# Nanobody variants against a bacterial DUF2283 domain-containing protein

Target sequence: MKVTYDSKVDILRILFNNNPIVESDEEREGVIFDYDEQGKLVGIELLDASQQMDNPYTVEVKYAAG

Starting nanobody (VHH): EVQLLESGGGEVQPGGSLRLSCAASGSTDSTYVDSWYRQAPGKQREWVSTITHIGTTGYAESVKGRFTISRDNAKNTLYLQMSSLRAEDTAVYYCARLTLRYDHGPVLQFYWGQGTLVTVKP

This is the structural model for those sequences.
């Protein structure tokens, strides 16, 4: 998993794999999910990230056992 | 907090059908993506299917045309309808939910069920 924040355009990008992105959907305002040719999730883009959150420079990842 | 519980696994003959369910409990105000994964003995866990927050679906090539993912939002339950089952579909099937919350910085939270066994007899 790679996380990048592009301060020039205020976009936080989260990448789960290196598959080519074929389709992108705005799942809700300012949140774009990117998909490969099969429809597997490749990444997430958070638009206007500094306006949507207090700290766009870090991503917290939590795992919960079900 | 989200809890996931799979059900519907069992033994089936080749060519048969089975419907898996995944009941999700707990509240969420976040965007989420639901998926099925499976793990055969001695192999790595592999992606099977995904349904997005807005209902768009995707499938691994090995199951496309045979499996159908769906979700009942009123029941907060994820389904996998499996048809034309083959021996290579034998695995423990897991449902998963990825949630994104970002009001205080992005928080990705991965939830996994305990799994349900599907055995396709030769």
């Amino acid at each position: 998993m790679k996380v990048t924040y592009d301060s020039k355009v205020d976009i936080l990008r989260i990448l789960f794999n290196n598959n080519p992105i074929v389709e992108s959907d705005e799942e809700r305002e300012g949140v774009i999910f990117d998909y490969d040719e099969q429809g597997k999730l490749v990444g997430i883009e958070l638009l206007d990230a500094s306006q949507q959150m207090d700290n766009p420079y870090t991503v917290e990842v939590k795992y919960a056992a079900g | 907090e989200v809890q996931l519980l799979e059900s519907g696994g069992g033994e089936v003959q080749p060519g048969g059908s089975l419907r898996l369910s995944c009941a999700a409990s707990g509240s969420t105000d976040s965007t989420y993506v639901d998926s099925w994964y499976r793990q055969a003995p001695g192999k790595q866990r592999e992606w099977v299917s995904t349904i997005t927050h807005i209902g768009t679906t995707g499938y691994a090539e090995s199951v496309k045309g045979r499996f159908t993912i769906s979700r009942d939002n009123a029941k907060n339950t994820l389904y996998l309808q499996m048809s034309s089952l083959r021996a290579e579909d034998t695995a423990v099937y897991y449902c998963a939910r990825l949630t994104l919350r970002y009001d205080h910085g992005p928080v990705l939270q991965f939830y996994w069920g305990q799994g349900t066994l599907v055995t396709v007899k030769p």

All structures and binding outcomes here were predicted by computer, not measured. Numbering runs sequentially along each chain and follows no antibody scheme.

In the starting model, the binder's CDR3 paired backbone to backbone with the target strand from Glu60 to Ala64, resting its side chains on a hydrophobic surface that included target Ile14, Phe16 and Val59. CDR1 and CDR2 lay over target Glu27, Arg28, Phe33 and Tyr35. Each variant was made from, and compared with, the best design so far, called the baseline.

## CDR2 and the CDR3 loop

The first swap was histidine 53 to arginine in CDR2, where histidine had touched target Glu27 and made a backbone hydrogen bond to it. Predicted engagement of the target was essentially unchanged, and the baseline stood. Arginine bonded to the Glu27 backbone but brought its positive charge near target Arg28, while binder Thr52 and Ile54 lost their bonds to Glu27. Gains and losses may have cancelled.

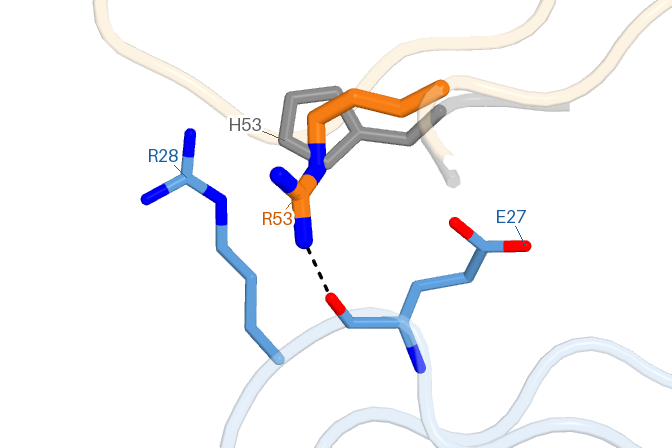
Histidine 53 to arginine, with the old side chain gray, the new one orange, and target Glu27 and Arg28 blue. Here and below, any dashes link polar atoms that lie close in one sampled model; the text counts only contacts that most of the models share.

Aspartate 103 to glycine removed a CDR3 side chain with no consistent target contact. The predicted binding outlook improved, and this became the baseline. Glycine only grazed target Met53, but binder His104 gained backbone hydrogen bonds with target Asp54 and Asn55, while binder Tyr102 left target Val31. Glycine's flexibility probably let the loop settle there.

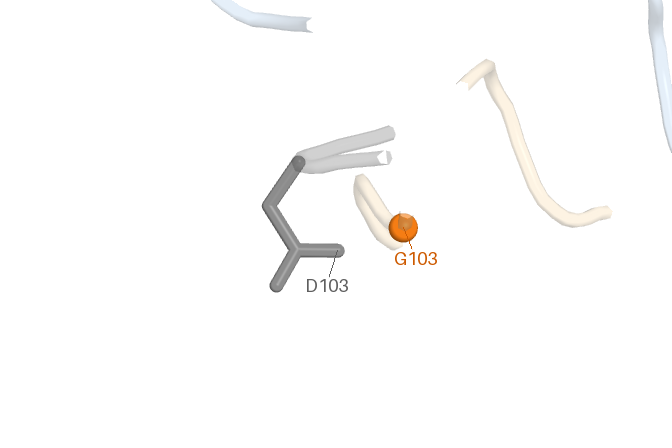
Aspartate 103 to glycine, with the old binder laid onto the new pose.

Tyrosine 59 to leucine came with tyrosine 102 to proline. The first tyrosine had shared a backbone bond with target Gln38; the second had rested on target Leu46, Gln52 and Met53. All told, the variant was predicted to bind more weakly and was dropped. Leucine kept the bond, but proline merely brushed Gln52, and binder His104 traded its bonds with target Asp54 for one with Gln52. Proline may have distorted the loop, though neither swap was tested alone.

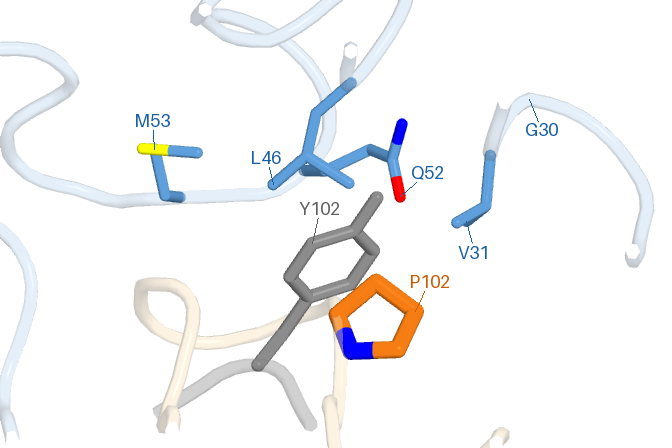
Tyrosine 102 to proline, with target Val31, Leu46, Gln52 and Met53.

## The hydrophobic face under CDR3

Glycine 58 to threonine was paired with leucine 98 to glutamine. Glycine had skimmed target Gln38 and Gly39, and leucine had leaned on target Phe16. The pair sharply reduced predicted binding and was discarded. No reliable complex emerged, so a polar amide facing hydrophobic residues was only one possible cause.

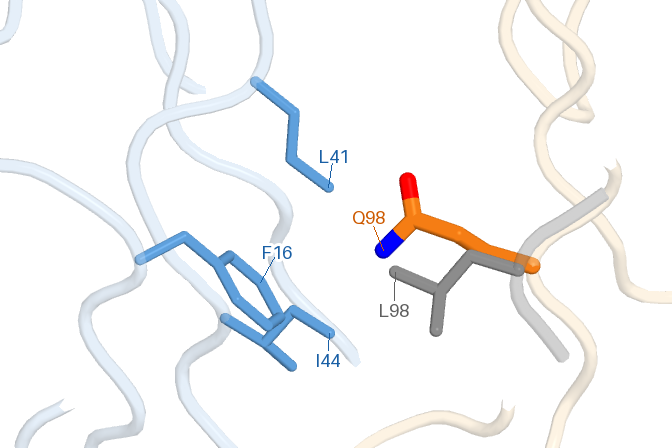
Leucine 98 to glutamine, laid onto the earlier pose beside target Phe16, Leu41 and Ile44.

Leucine 108 to glutamine changed a residue that had nestled against target Ile14, Phe16 and Val59, its backbone paired with target Glu60 and Lys62. With this swap, predicted affinity fell steeply, and leucine stayed. The binder could not be placed with confidence, probably because burying glutamine there would leave its amide without bonding partners.

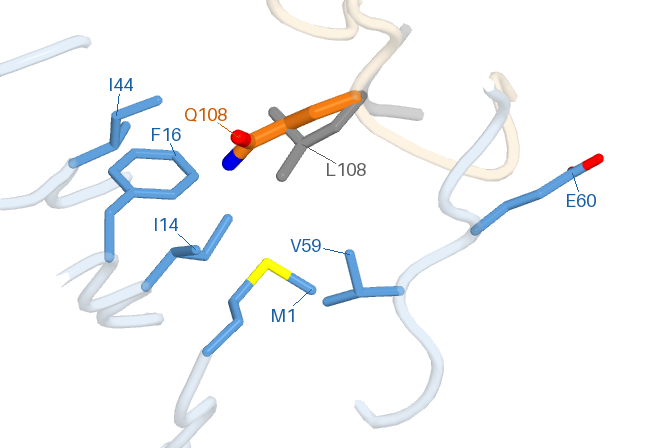
Leucine 108 to glutamine, laid onto the earlier pose beside target Ile14, Phe16, Val59 and Glu60.

Leucine 100 to phenylalanine enlarged a side chain touching target Leu46. Modelled engagement remained much the same, and the swap was not kept. The ring also reached target Val31, and binder Pro106 met target Ile14, but binder Val107 left target Lys62, perhaps offsetting those gains.

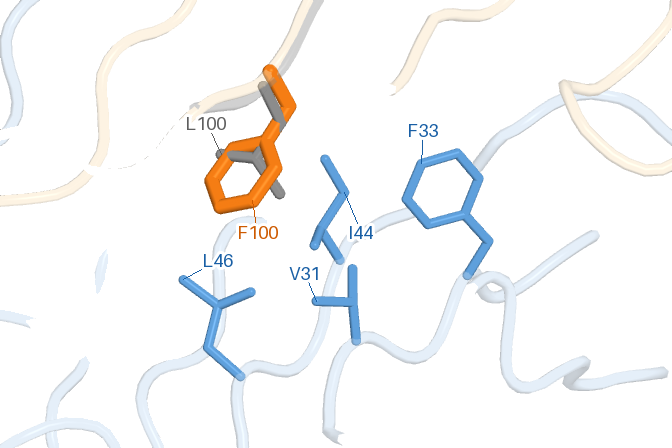
Leucine 100 to phenylalanine, with target Val31, Phe33, Ile44 and Leu46.

## The rim at target Arg28 and Lys62

Serine 30 to glutamine altered a CDR1 residue in faint contact with target Arg28. The predicted effect on binding was neutral, and serine stayed. Glutamine touched Arg28 just as lightly, so its length apparently added nothing.

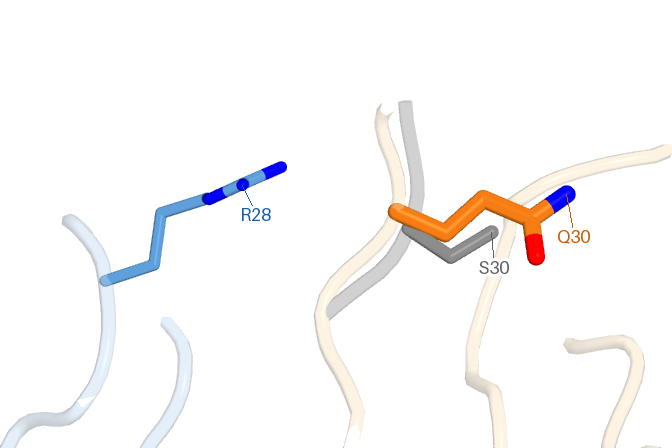
Serine 30 to glutamine, beside target Arg28.

Arginine 101 to tyrosine came with tyrosine 111 to phenylalanine. The arginine had sat near the like-charged target Lys62, and the tyrosine against target Ala64. Overall, the variant was expected to bind about as well as the baseline, which stood. Binder Tyr101 hydrogen-bonded to Lys62, and Phe111 kept the Ala64 contact. The contacts did not explain why relieving the like-charge pairing brought no gain.

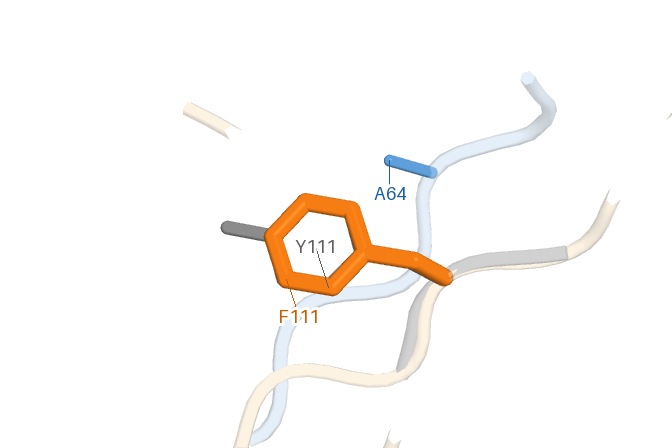
Tyrosine 111 to phenylalanine, beside target Ala64.

## The sheet at target Phe33 and Tyr35

Glycine 58 to phenylalanine was combined with tyrosine 102 to isoleucine. Glycine had scarcely reached target Gln38 and Gly39, while tyrosine had covered target Leu46, Gln52 and Met53. The pair boosted predicted binding, and both swaps entered the baseline. Phenylalanine lay against target Glu23, Tyr35 and Gly39, and isoleucine kept Met53. CDR1 gained contacts with target Glu27, Arg28 and Tyr35, while binder Trp47 and Tyr59 lost some from target Gln38 to Lys40. Filling the space beside Tyr35 plausibly helped, although neither swap was isolated.

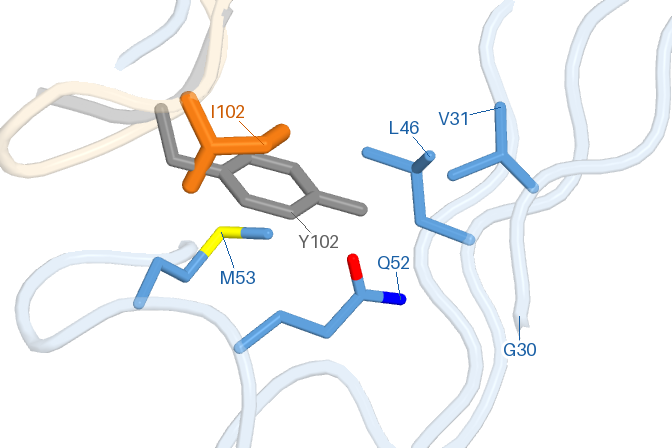
Tyrosine 102 to isoleucine, with target Val31, Leu46, Gln52 and Met53.

Leucine 100 to proline replaced a residue that by now rested on target Phe33. Computed affinity dropped a long way, and the variant was set aside. The binder took a different pose, with proline against target Ile32. Proline's constrained backbone may not have allowed the earlier loop shape.

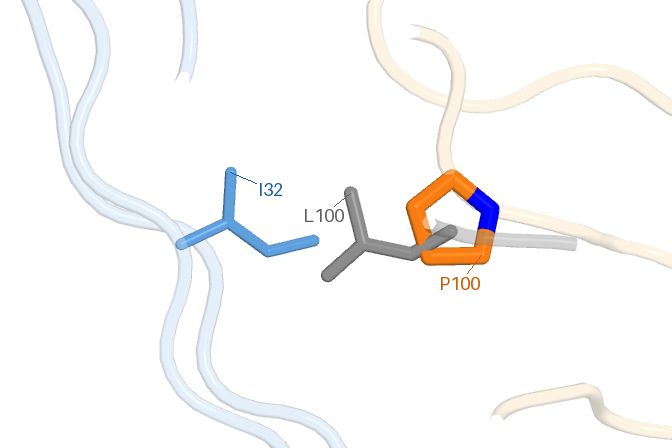
Leucine 100 to proline beside target Ile32, with the old binder laid onto the new pose.

Phenylalanine 58 to tryptophan came with isoleucine 102 to asparagine. Phenylalanine had contacted target Glu23, Tyr35 and Gly39, and isoleucine target Met53. Predicted engagement waned greatly, and neither swap was kept. With no dependable pose to inspect, the cause could have been bulk at 58, polarity at 102, or both.

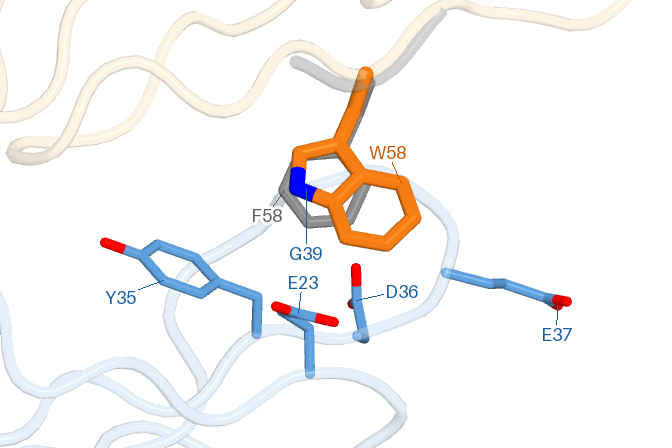
Phenylalanine 58 to tryptophan, laid onto the earlier pose beside target Glu23, Tyr35 and Gly39.

## The paired strand, CDR1 and CDR2

Glutamine 109 to tryptophan changed a side chain lying along target Lys62. The predicted binding outlook was about level, so the baseline remained. Tryptophan touched target Ala64 as well as Lys62, and binder Ile102 and Val107 gained contacts, suggesting that extra coverage here mattered little.

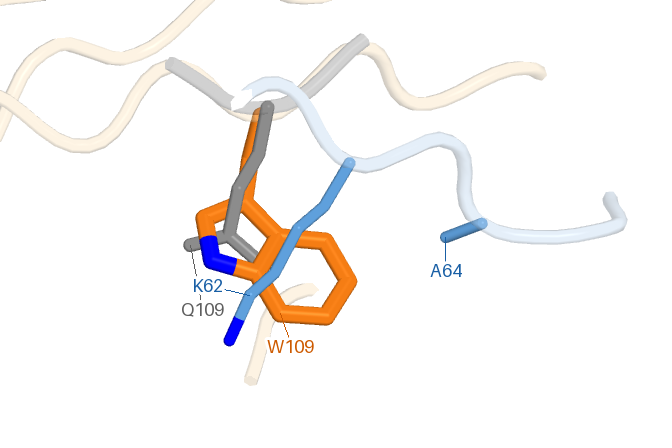
Glutamine 109 to tryptophan, with target Lys62 and Ala64.

Threonine 31 to isoleucine accompanied glutamine 109 to glycine. Threonine had touched target Glu27 and Phe33, and glutamine target Lys62. Taken together, the swaps were predicted to strengthen binding, and both were carried forward. Isoleucine kept threonine's contacts and added target Arg28 and Val31. Glycine hardly reached Lys62, but binder Val107 now did, and binder Ile102 met target Leu46. Broader nonpolar packing at 31 was a plausible contributor, though inseparable from the glycine's effect.

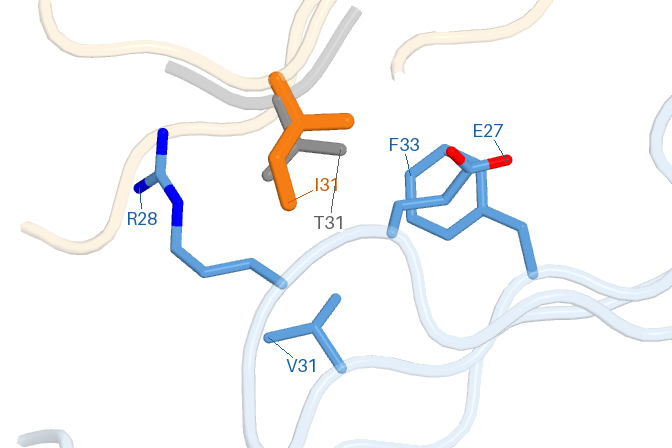
Threonine 31 to isoleucine, with target Glu27, Arg28, Val31 and Phe33.

Phenylalanine 58 to tyrosine added a hydroxyl to the ring seated on target Glu23, Tyr35 and Gly39. In this binder, the swap reduced predicted binding and was dropped. Tyrosine hydrogen-bonded to Glu23 instead of packing against it, and binder Val33 lost target Tyr35. The new bond probably did not repay the lost packing.

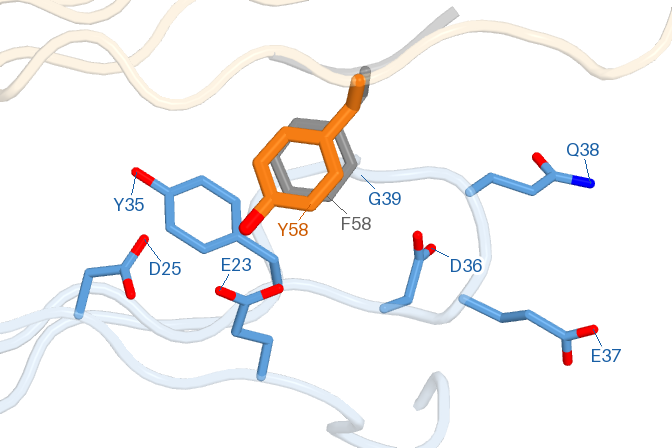
Phenylalanine 58 to tyrosine, with target Glu23, Asp25, Tyr35 and Gly39.

Threonine 52 to tryptophan came with glycine 103 to tyrosine. Threonine had sat on target Tyr35, and glycine had grazed target Met53. Predicted affinity was far lower than that of the baseline, which stood. Tryptophan touched target Glu23 and Tyr35 and bonded to the target Gly39 backbone, but binder Val33, Thr56 and Phe58 each lost a contact. Tyrosine only brushed target Gln52 and Met53. Crowding in CDR2 or lost flexibility in CDR3 could have been responsible.

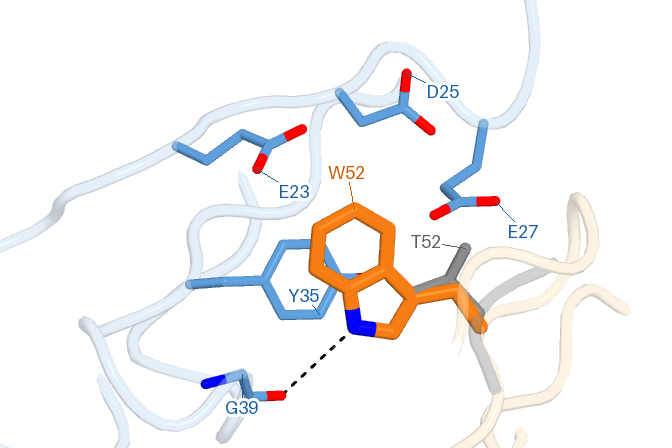
Threonine 52 to tryptophan, with target Glu23, Asp25, Glu27, Tyr35 and Gly39.

## Around target Phe16 and Arg28

Leucine 98 to phenylalanine changed a residue then touching target Leu41. With the ring introduced, predicted affinity rose, and the variant became the baseline. Phenylalanine met target Phe16, Phe33, Leu41 and Ile44, likely filling this hydrophobic pocket more completely. Binder Trp47 also gained a bond to the target Gln38 backbone, and binder Thr50 reached target Gly39.

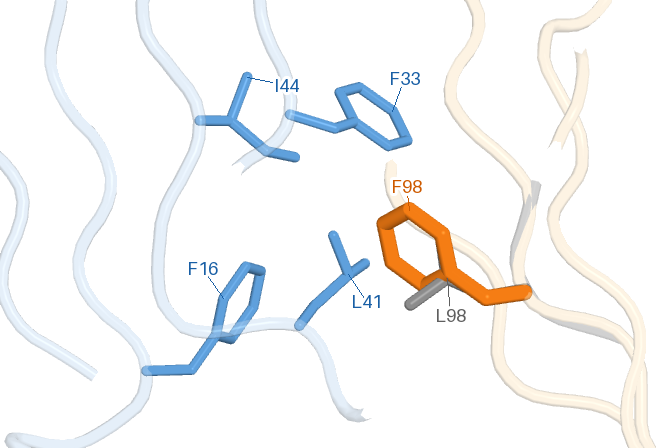
Leucine 98 to phenylalanine, with target Phe16, Phe33, Leu41 and Ile44.

Phenylalanine 110 to tryptophan enlarged a residue lying on target Val61 and Tyr63, its backbone paired with target Lys62 and Ala64. Predicted engagement was roughly unchanged, and phenylalanine stayed. Tryptophan preserved these contacts and added target Phe16, so the smaller ring was apparently enough.

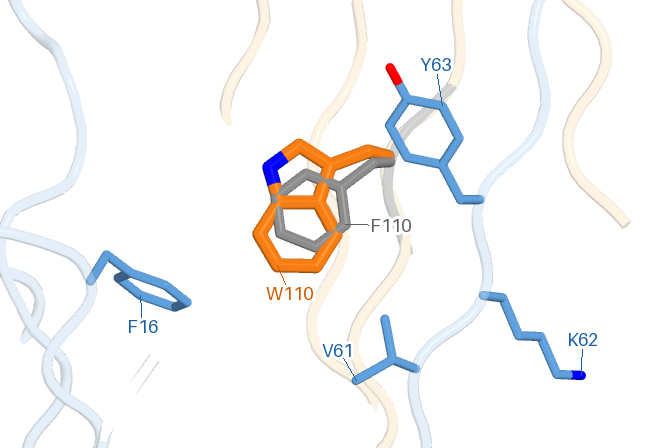
Phenylalanine 110 to tryptophan, with target Phe16, Val61, Lys62 and Tyr63.

Aspartate 29 to isoleucine came with glycine 109 to tyrosine. Aspartate had formed a salt bridge with target Arg28, and glycine had skimmed target Lys62. The predicted binding outlook worsened, and neither swap was kept. Isoleucine offered Arg28 only a backbone hydrogen bond, while tyrosine lay on Lys62 and binder Val107 lost that contact. The missing salt bridge was a likely cause, since position 109 had tolerated bulk earlier, but the swaps were not separated.

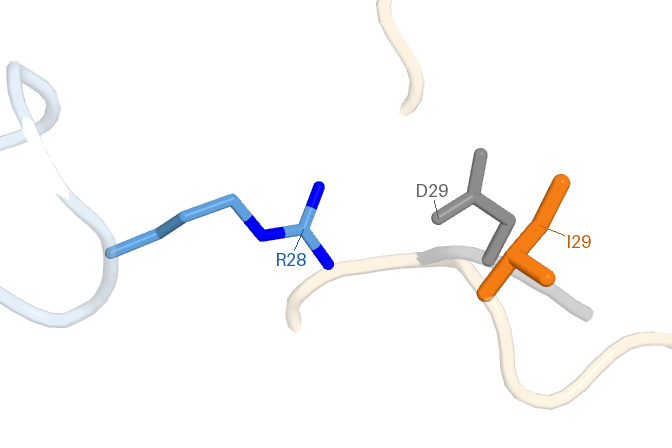
Aspartate 29 to isoleucine, beside target Arg28.

## The whole interface

The best design was predicted to bind far better than the start, with a confidently modelled interface. It carried threonine 31 to isoleucine, glycine 58 to phenylalanine, leucine 98 to phenylalanine, tyrosine 102 to isoleucine, aspartate 103 to glycine and glutamine 109 to glycine.

Final sequence: EVQLLESGGGEVQPGGSLRLSCAASGSTDSIYVDSWYRQAPGKQREWVSTITHIGTTFYAESVKGRFTISRDNAKNTLYLQMSSLRAEDTAVYYCARFTLRIGHGPVLGFYWGQGTLVTVKP

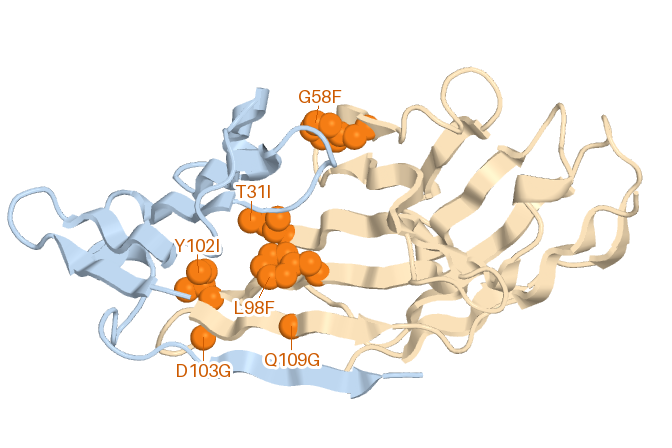
The final complex, with the target pale blue, the binder pale orange, and side chains that differ from the start as orange spheres.

The predictions favored a CDR3 that paired with the target strand and covered the adjoining hydrophobic face with binder Pro106, Leu108 and an aromatic residue at 110. Phenylalanine at 98, in the pocket, and glycine at 103, beside the hydrogen-bonding His104, each helped as single swaps. At binder position 58, phenylalanine was preferred to tyrosine. Isoleucine at 31 and 102, and aspartate at 29 facing target Arg28, had support only from paired swaps. Binder positions 30, 53, 101, 109 and 111 tolerated some change.

The predictions argued against glutamine at 108 and proline at 100 and, less certainly, against polar residues at 98 or 102, proline at 102, and very large side chains at 52, 58 or 103. They rewarded close nonpolar packing in the core more than extra contacts at the rim.